# Reshaping a minibinder against a Chloroflexota MPN domain protein

A tryptophan, the bulkiest of the amino acids, sits in a loop at this site on an MPN domain-containing protein from unclassified Chloroflexota. Around the site lie loop tyrosines and a helix carrying both hydrophobic and acidic side chains.

Target sequence: MLKIPANIYAEMLAHLGQDYPDEGCGLLGGREGIVSRHFPTTNVEPVDKYIRYLIDPKEQLAAEEALDEEDLELVAIYHSHTHTPAYPSPTDVRTAYYPDSFYVLVSLTDPANPVIHAYKIHKADPWGATGEITEEDLVIE

Starting 63-residue minibinder: DARREIRRDIKEIKRIERILQQVREAARDGSWEVYEDLIDFLEEELIKAMERLLEAMLEEEEE

Predicted structure:
């Protein structure tokens, strides 16, 4: 189960809205599925940010280092879909390398009514192209 | 405390390797010029982390 504080969820939506209609992305830190840190990140995908995202590696490295120094974990990686449902794409699964983190999808197909879901992505080959997607419980408080 | 530093250095190396793999996988489908600069940055960070690990291991051996 993933718990996101309401103020952090509001920050996530504001960040994703600034990138709309391109995909936005970010990182959530905390412990035992409880989010306490938010790192909005830059989508640096050079091909088509409308349909793909890539978190700026410099920002991701810095965020993960900060979490480690604070004795926190990378609880979730989030991004938005601006024209498709909140469900991981084949590309999202292929590039999923954090089996212990939640993958959070926010669909802004209707920007006035965001839809959010949380998943775990498990791959038998950690570097493989396919895997198992499991929807996980999400609480926003 | 050399042992504590070694564990931290190993963790950092694993973090850099995972992020590097993310970028390499993205580069397979995209304009690799932009990815090339990011890959170079991460490869340089990896080399630095490996050098720190080696230094920490040599210091423990001296004890």
């Amino acid at each position: 189960m993933l718990k996101i504080p309401a103020n952090i969820y509001a920050e996530m939506l504001a960040h994703l809205g600034q990138d709309y209609p391109d995909e936005g992305c970010g990182l959530l830190g905390g412990r035992e599925g409880i989010v306490s840190r938010h790192f909005p990140t830059t989508n640096v995908e050079p091909v088509d940010k409308y349909i793909r995202y890539l978190i700026d590696p410099k920002e991701q490295l810095a965020a993960e280092e900060a979490l480690d120094e604070e004795d926190l974990e990378l609880v979730a990686i989030y991004h938005s879909h601006t024209h498709t449902p909140a469900y991981p794409s084949p590309t999202d699964v292929r590039t999923a390398y954090y089996p212990d983190s939640f993958y959070v999808l926010v669909s802004l197909t209707d920007p006035a009514n965001p839809v959010i879901h949380a998943y775990k992505i498990h791959k038998a080959d950690p570097w493989g192209a396919t895997g198992e997607i499991t929807e996980e419980d999400l609480v926003i408080e | 405390d050399a042992r504590r530093e070694i564990r931290r250095d190993i963790k950092e190396i694993k973090r850099i390797e995972r992020i590097l793999q993310q970028v390499r996988e993205a580069a397979r489908d995209g304009s690799w010029e932009v990815y090339e600069d990011l890959i170079d940055f991460l490869e340089e960070e990896l080399i630095k982390a490996m050098e720190r690990l080696l230094e920490a291991m040599l210091e423990e051996e001296e004890e």

The tryptophan is the target's Trp127. Below, residues numbered up to 42 belong to the binder, and higher numbers belong to the target. All structures and binding effects come from computation, not measurement. Each step alters the parent sequence, meaning the best design up to that point. Substitutions arrive in groups, so their individual roles can only be inferred.

## Step 1: K11H/D29M/Y35F

Q: Does K11H/D29M/Y35F leave the binder binding better or worse than the parent sequence?

A: Far worse, by prediction. In the parent, Lys11 and Asp29 on the binder's first helix form salt bridges with the target's Asp68 and Arg94. On the second helix, Tyr35 hydrogen-bonds to Glu45. The replacements lack the charges and hydroxyl for these links, a plausible cause, though the variant cannot be placed reliably on the target.

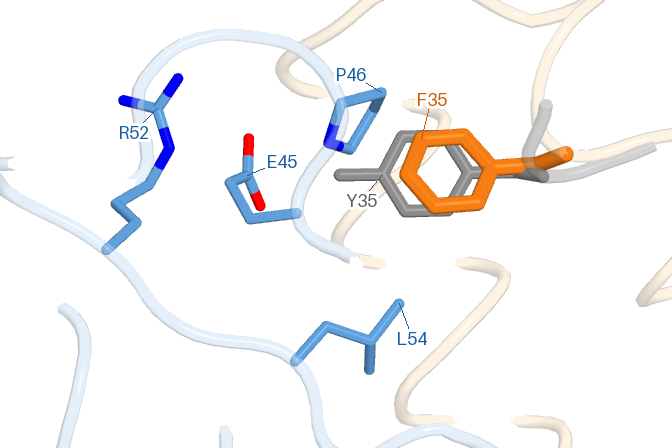
Y35F with the target's Glu45, Pro46, Arg52 and Leu54, the old side chain in gray, the new in orange and the target's residues in blue. Throughout, dashed lines are the polar contacts of just the one model drawn; the text follows the consensus of the predictions, so the two can differ.

## Step 2: I19S/Q21W/Y35N

Q: Does binding get worse or better with I19S/Q21W/Y35N?

A: Worse, most likely, according to the prediction. First-helix Ile19 nestles against the target's Pro57, Gln60 and Leu61, whereas small, polar serine only grazes the proline and leucine. Asn35 loses tyrosine's hold on the target, and Trp21 meets the same Tyr97 and Trp127 as glutamine. Lost hydrophobic contact probably matters, and the binder's Arg28 also ends up near the similarly charged Arg94.

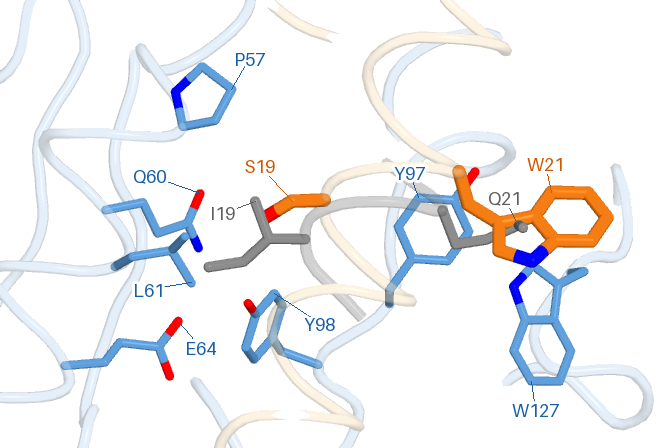
I19S and Q21W with the target's Pro57, Gln60, Leu61, Tyr97 and Trp127.

## Step 3: R18N/E25P/F41H

Q: Does R18N/E25P/F41H retain, exceed or fall short of the parent's binding?

A: It is predicted to fall far short. In the parent, Arg18 lies against the target's Tyr97 and Tyr98, Glu25 pairs with Arg94, and second-helix Phe41 covers Lys58 and Leu61. No dependable arrangement emerges for the variant. Proline lacks the backbone NH a helix needs, so it may distort the first helix, while the other replacements offer less hydrophobic surface.

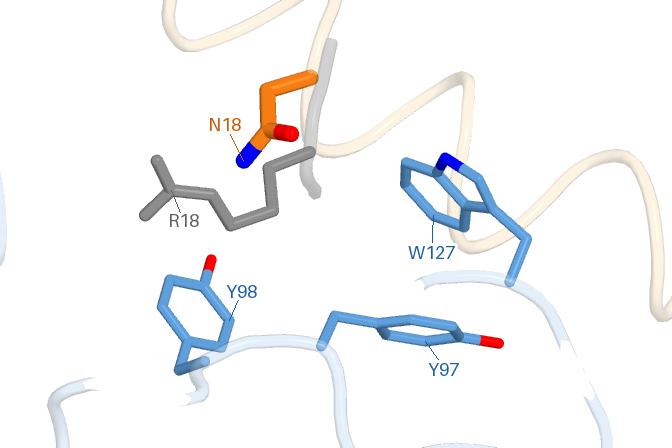
R18N with the target's Tyr97, Tyr98 and Trp127.

## Step 4: R15L/E25D/F41L

Q: Suppose R15L/E25D/F41L is introduced. What happens to binding?

A: Predicted binding decreases. At first-helix position 15, leucine keeps arginine's contact with the target's Leu61 and Glu64 but cannot form its salt bridge to Asp68. The shorter Asp25 trades the Arg94 salt bridge for a hydrogen bond to Tyr97. Leu41 touches Lys58 but no longer Leu61. Any of these losses could contribute.

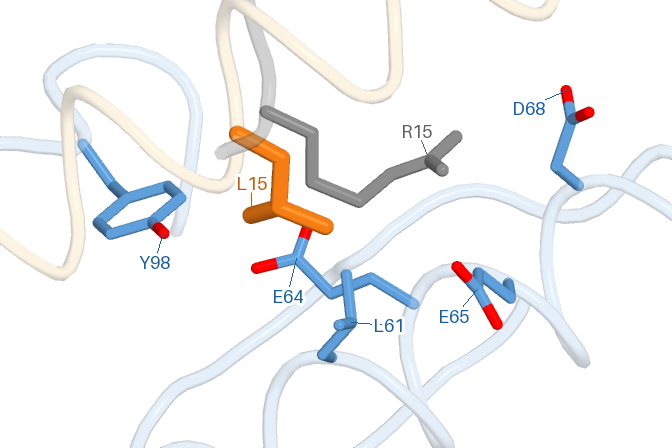
R15L with the target's Leu61, Glu64, Glu65 and Asp68.

## Step 5: E12D/E25D/F41H

Q: Could E12D/E25D/F41H cost the binder some of its grip?

A: Yes, the modelled grip loosens. First-helix Glu12 has no lasting partner, and aspartate there puts negative charge near the target's Glu65, which probably repels it. Asp25 again leaves Arg94 for Tyr97. His41, like leucine before it, keeps Lys58 and loses Leu61, suggesting that this position needs a large hydrophobic side chain.

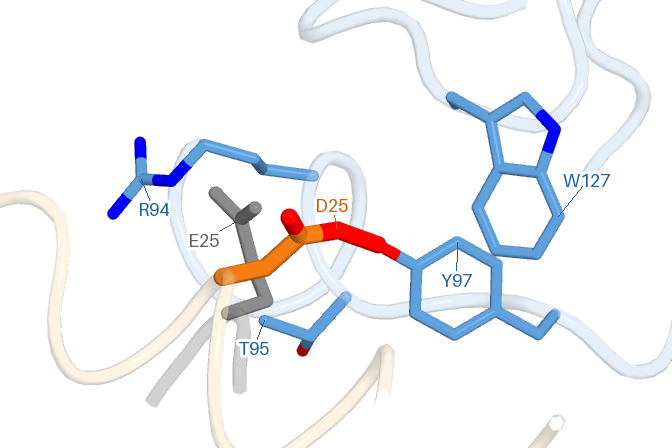
E25D with the target's Arg94, Thr95, Tyr97 and Trp127.

## Step 6: R18K/E25K/F41W

Q: Does R18K/E25K/F41W make this a better or a worse binder?

A: A better binder, as computed, and it becomes the parent sequence. Lys18 keeps arginine's contact with both target tyrosines and adds a hydrogen bond to the Tyr97 backbone. Lys25 leaves Arg94 and lies against Trp127, as suits its long hydrocarbon stem. The larger ring of Trp41 reaches Pro57 as well as Lys58 and Leu61.

The binder's Gln22 also gains a hydrogen bond to Tyr98 and contact with Trp127. These gains seem to outweigh the loss of the Arg94 salt bridges from positions 25 and 29.

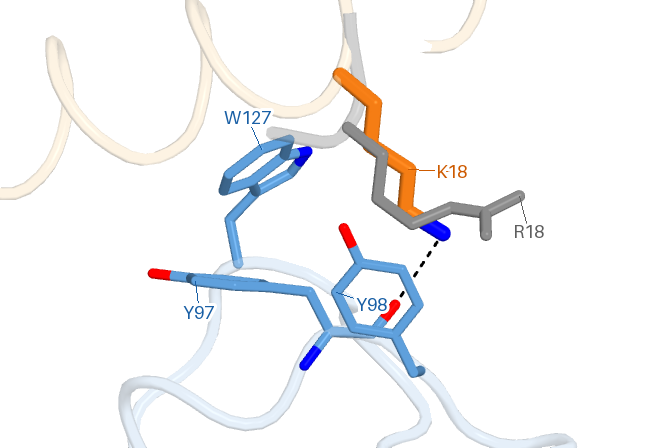
R18K with the target's Tyr97, Tyr98 and Trp127.

## Step 7: Q22L/W41D

Q: Does Q22L/W41D leave binding better or worse than in the parent sequence?

A: Far worse, the prediction says. At first-helix position 22, leucine keeps glutamine's contact with the target's Tyr97 but loses Trp127 and cannot hydrogen-bond to Tyr98. Asp41 merely brushes Lys58, and the binder's Leu38 loses Pro57. A small acid is probably a poor cover for the hydrophobic patch under tryptophan.

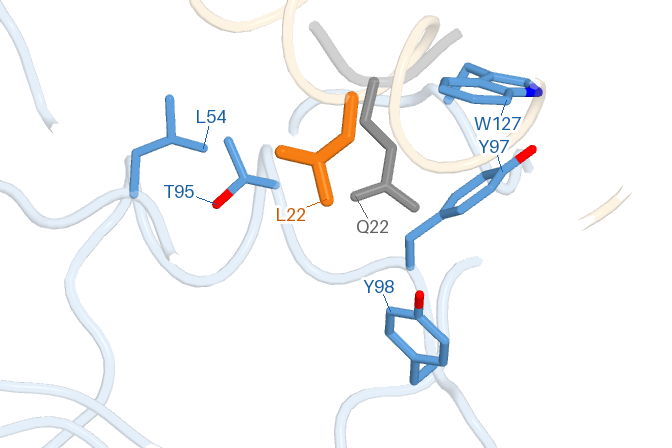
Q22L with the target's Tyr97, Tyr98 and Trp127.

## Step 8: I19M/Q21M

Q: Is binding likely to get worse or better with I19M/Q21M?

A: Worse is the expectation. Flexible, unbranched Met19 keeps the target's Pro57 and Gln60 but loses Leu61, while Met21 touches Trp127 as glutamine does. The Leu61 loss is a plausible cause, and a restored salt bridge from the binder's Asp29 to Arg94 does not rescue the design.

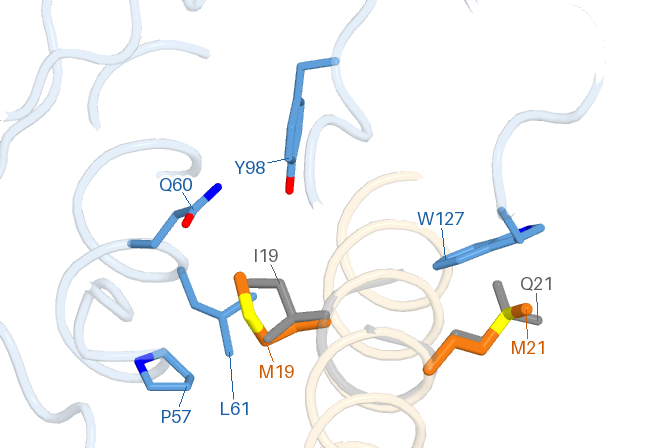
I19M and Q21M with the target's Pro57, Gln60, Leu61 and Trp127.

## Step 9: R8K/R15N/V34Y

Q: Does R8K/R15N/V34Y retain, exceed or fall short of the parent's binding?

A: It falls short in the model. On the first helix, Lys8 pairs with the target's Glu69 where arginine has no regular partner, and Asn15 adds a hydrogen bond to Glu64. On the second, Tyr34 extends valine's Pro46 contact to Val47. These gains do not explain the result, though removing positive charge from position 15, beside an acidic helix, might.

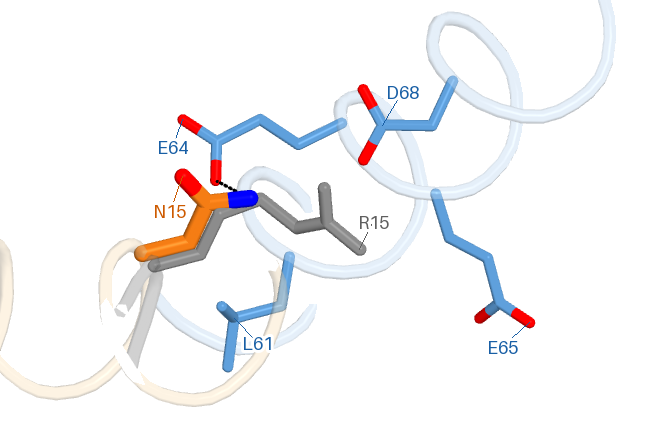
R15N with the target's Leu61, Glu64, Glu65 and Asp68.

## Step 10: E12R/V34L

Q: What happens to binding if E12R/V34L goes in?

A: Predicted binding increases, and both substitutions carry forward. Glu12 sits near the target's Glu65, acid against acid, whereas Arg12 forms a salt bridge with it. The binder's Arg15 also gains salt bridges to Glu64 and Asp68. Leu34 touches Pro46 as valine does, and neighboring Tyr35 reaches Val47. Charge reversal is the likelier explanation, but it is not tested alone.

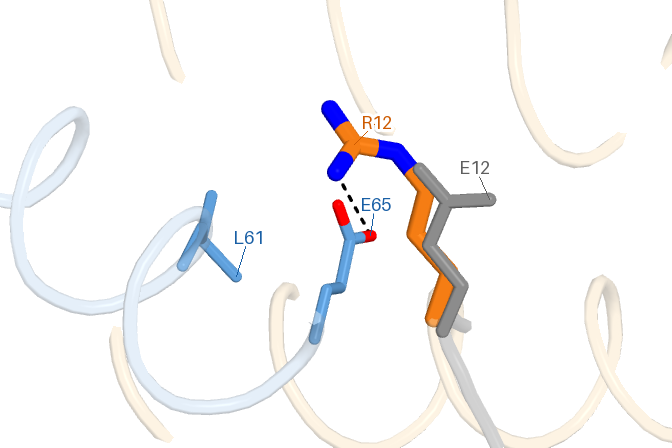
E12R with the target's Leu61 and Glu65.

## Step 11: Q21R/D29Y

Q: Could Q21R/D29Y loosen the binder's grip?

A: No, the computed grip stays about as before, and the parent sequence is kept. Arg21 rests against the target's Trp127 as glutamine does, and Tyr29 lies along Arg94, which aspartate only skims. The binder's Lys18 and Lys25 gain aromatic contacts, while its Arg8 loses a salt bridge to Glu69. These shifts may cancel, or simply matter little.

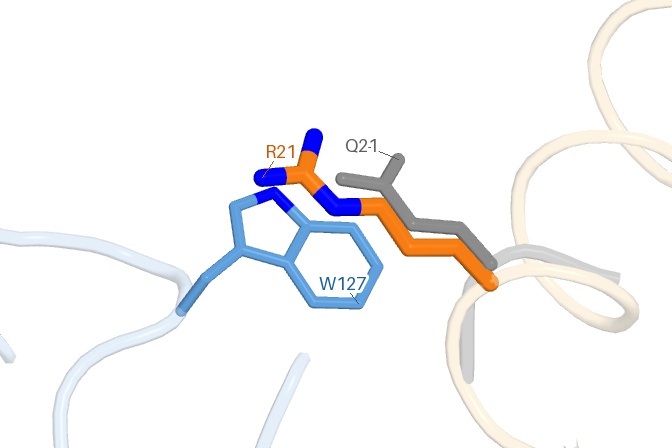
Q21R with the target's Trp127.

## Step 12: R15K/I19L/L38H

Q: Would R15K/I19L/L38H turn this into a better or a worse binder?

A: A better one, by prediction, and it is the new parent sequence. Lys15 keeps the salt bridge to the target's Asp68, gives up the one to Glu64 and gains contact with Leu61. Leu19 holds Gln60 and Leu61 but releases Pro57. Second-helix His38 meets Val44 and Pro57 as leucine does.

The binder's Arg12 now touches Leu61 too, and Gln22 settles against Tyr98, while Lys11 loses its Asp68 salt bridge and Trp41 loses Pro57. Fuller coverage of hydrophobic Leu61 may help, but the contacts are mixed.

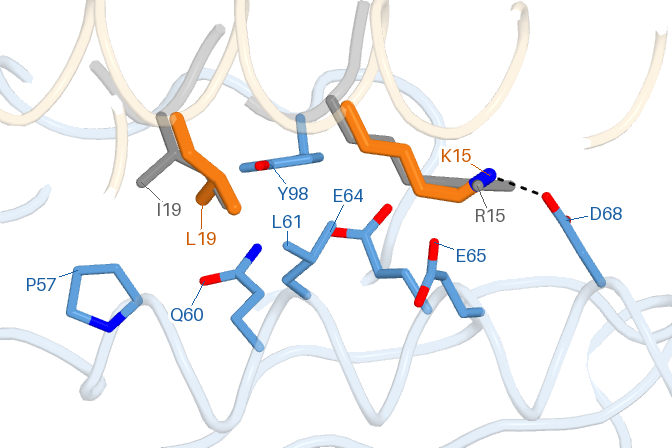
R15K and I19L with the target's Pro57, Gln60, Leu61, Glu64 and Asp68.

## Step 13: R12K/K18E/K25R

Q: Does R12K/K18E/K25R bind better or worse than the parent sequence?

A: Worse, as modelled. Lys12 preserves arginine's contacts. Glu18 hardly reaches the target's Tyr98 and loses Tyr97, including the backbone hydrogen bond, which an acid is ill equipped to donate. Arg25 adds hydrogen bonds to Tyr97 and the backbones of Arg94 and Trp127, but approaches the positive charges of Arg94 and Lys123. That repulsion or the loss at position 18 could be responsible.

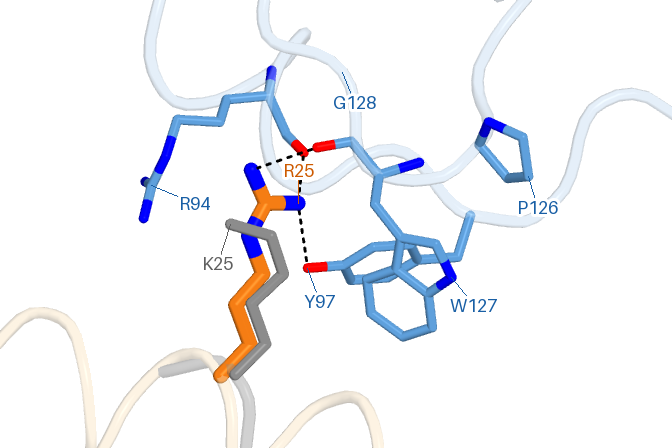
K25R with the target's Arg94, Tyr97 and Trp127.

## Step 14: K11H/R12E

Q: Does binding get worse or better under K11H/R12E?

A: Most likely worse, on the computed evidence. His11 hydrogen-bonds to the target's Asp68, which lysine scarcely contacts in the parent. Glu12, however, replaces arginine's salt bridge and Leu61 contact with negative charge near Glu65 and Asp68, and the binder's Lys15 also loses Leu61. Repulsion would fit both this step and step 10.

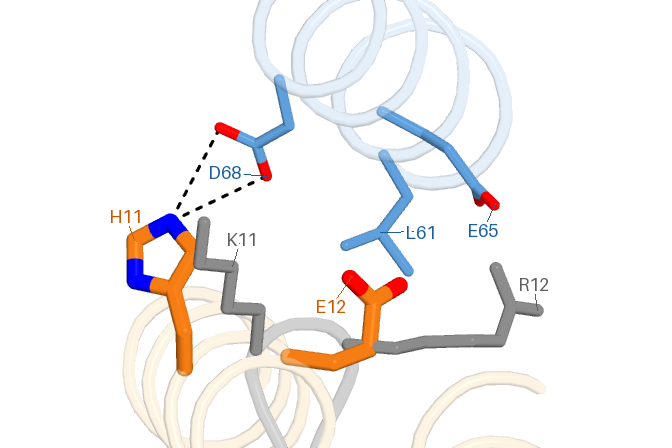
K11H and R12E with the target's Leu61, Glu65 and Asp68.

## Step 15: Q21R/Q22M/Y35W

Q: Does Q21R/Q22M/Y35W retain, exceed or fall short of the parent's binding?

A: It is expected to fall short. Arg21 again keeps the target's Trp127. Met22 touches the same aromatic residues as glutamine but loses the hydrogen bond to Tyr98. Trp35 keeps Pro46 and Leu54 but loses the hydrogen bond to Glu45. Bulk alone apparently does not replace these polar links.

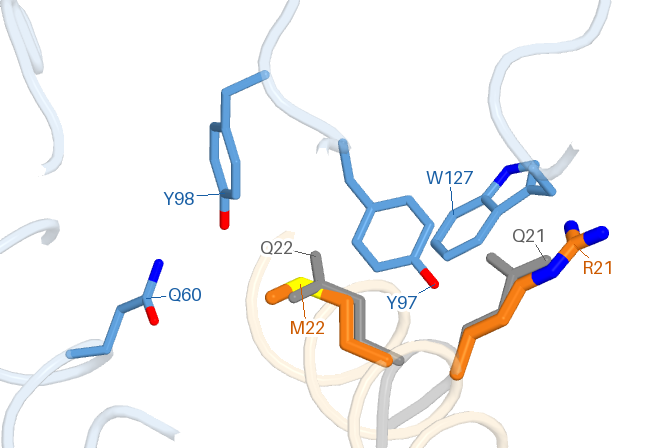
Q21R and Q22M with the target's Tyr97, Tyr98 and Trp127.

## Step 16: R12Y/Y35H/L42I

Q: If R12Y/Y35H/L42I is introduced, what happens to binding?

A: Predicted binding decreases sharply. Uncharged Tyr12 still touches the target's Leu61 and Glu65 but forms no salt bridge. The shorter His35 keeps Pro46 and loses Glu45 and Leu54. Second-helix Ile42 meets Pro57 as leucine does. The losses at 12 and 35 probably outweigh new salt bridges from the binder's Lys11 and Lys15.

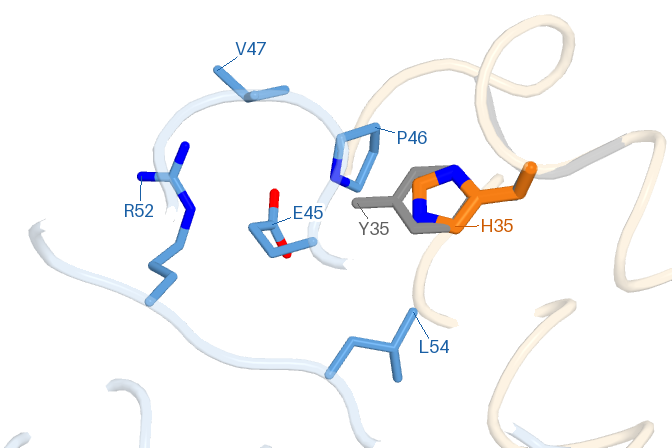
Y35H with the target's Glu45, Pro46 and Leu54.

## The final design

The best design comes from step 12 and carries E12R/R15K/R18K/I19L/E25K/V34L/L38H/F41W. It is predicted to bind far better than the start, with a confidently modelled interface.

Final sequence: DARREIRRDIKRIKKIEKLLQQVRKAARDGSWELYEDHIDWLEEELIKAMERLLEAMLEEEEE

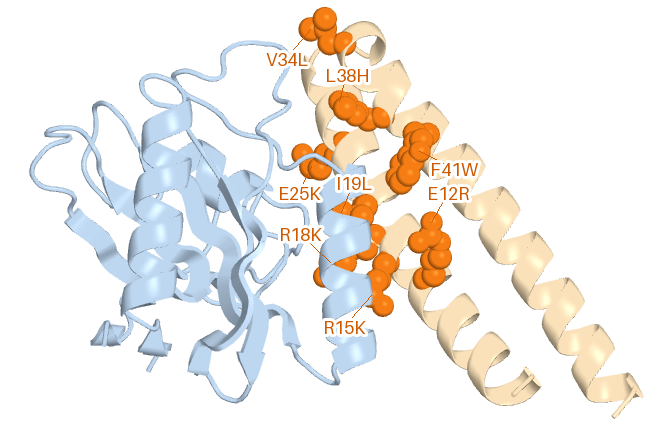
The whole final complex, with the target in pale blue, the binder in pale orange and side chains that differ from the start as orange spheres.

## What this target wants

Facing the target's acidic helix, the predictions favor long, positive side chains: Arg12 pairs with Glu65 and Lys15 with Asp68. Their stems join the binder's Ile16, Leu19 and Trp41 around the target's Leu61. Position 19 appears to suit a branched hydrophobic residue, and position 41 a large aromatic one.

At the target's Tyr97, Tyr98 and Trp127, the predictions favor side chains that lie against rings and can hydrogen-bond, notably Lys18 and Gln22, with Lys25 resting on the tryptophan. On the second helix, Leu34 covers the target's Pro46, and His38 and Leu42 cover Pro57. Tyr35 combines hydrophobic contact with a hydrogen bond to Glu45, and every variant replacing it fares worse, though always alongside other substitutions.

The predictions argue against acids at 12 and 18, neutral residues at 15, small or polar residues at 19 and 41, purely hydrophobic ones at 22, and proline within the first helix. Salt bridges to the target's Arg94 appear dispensable.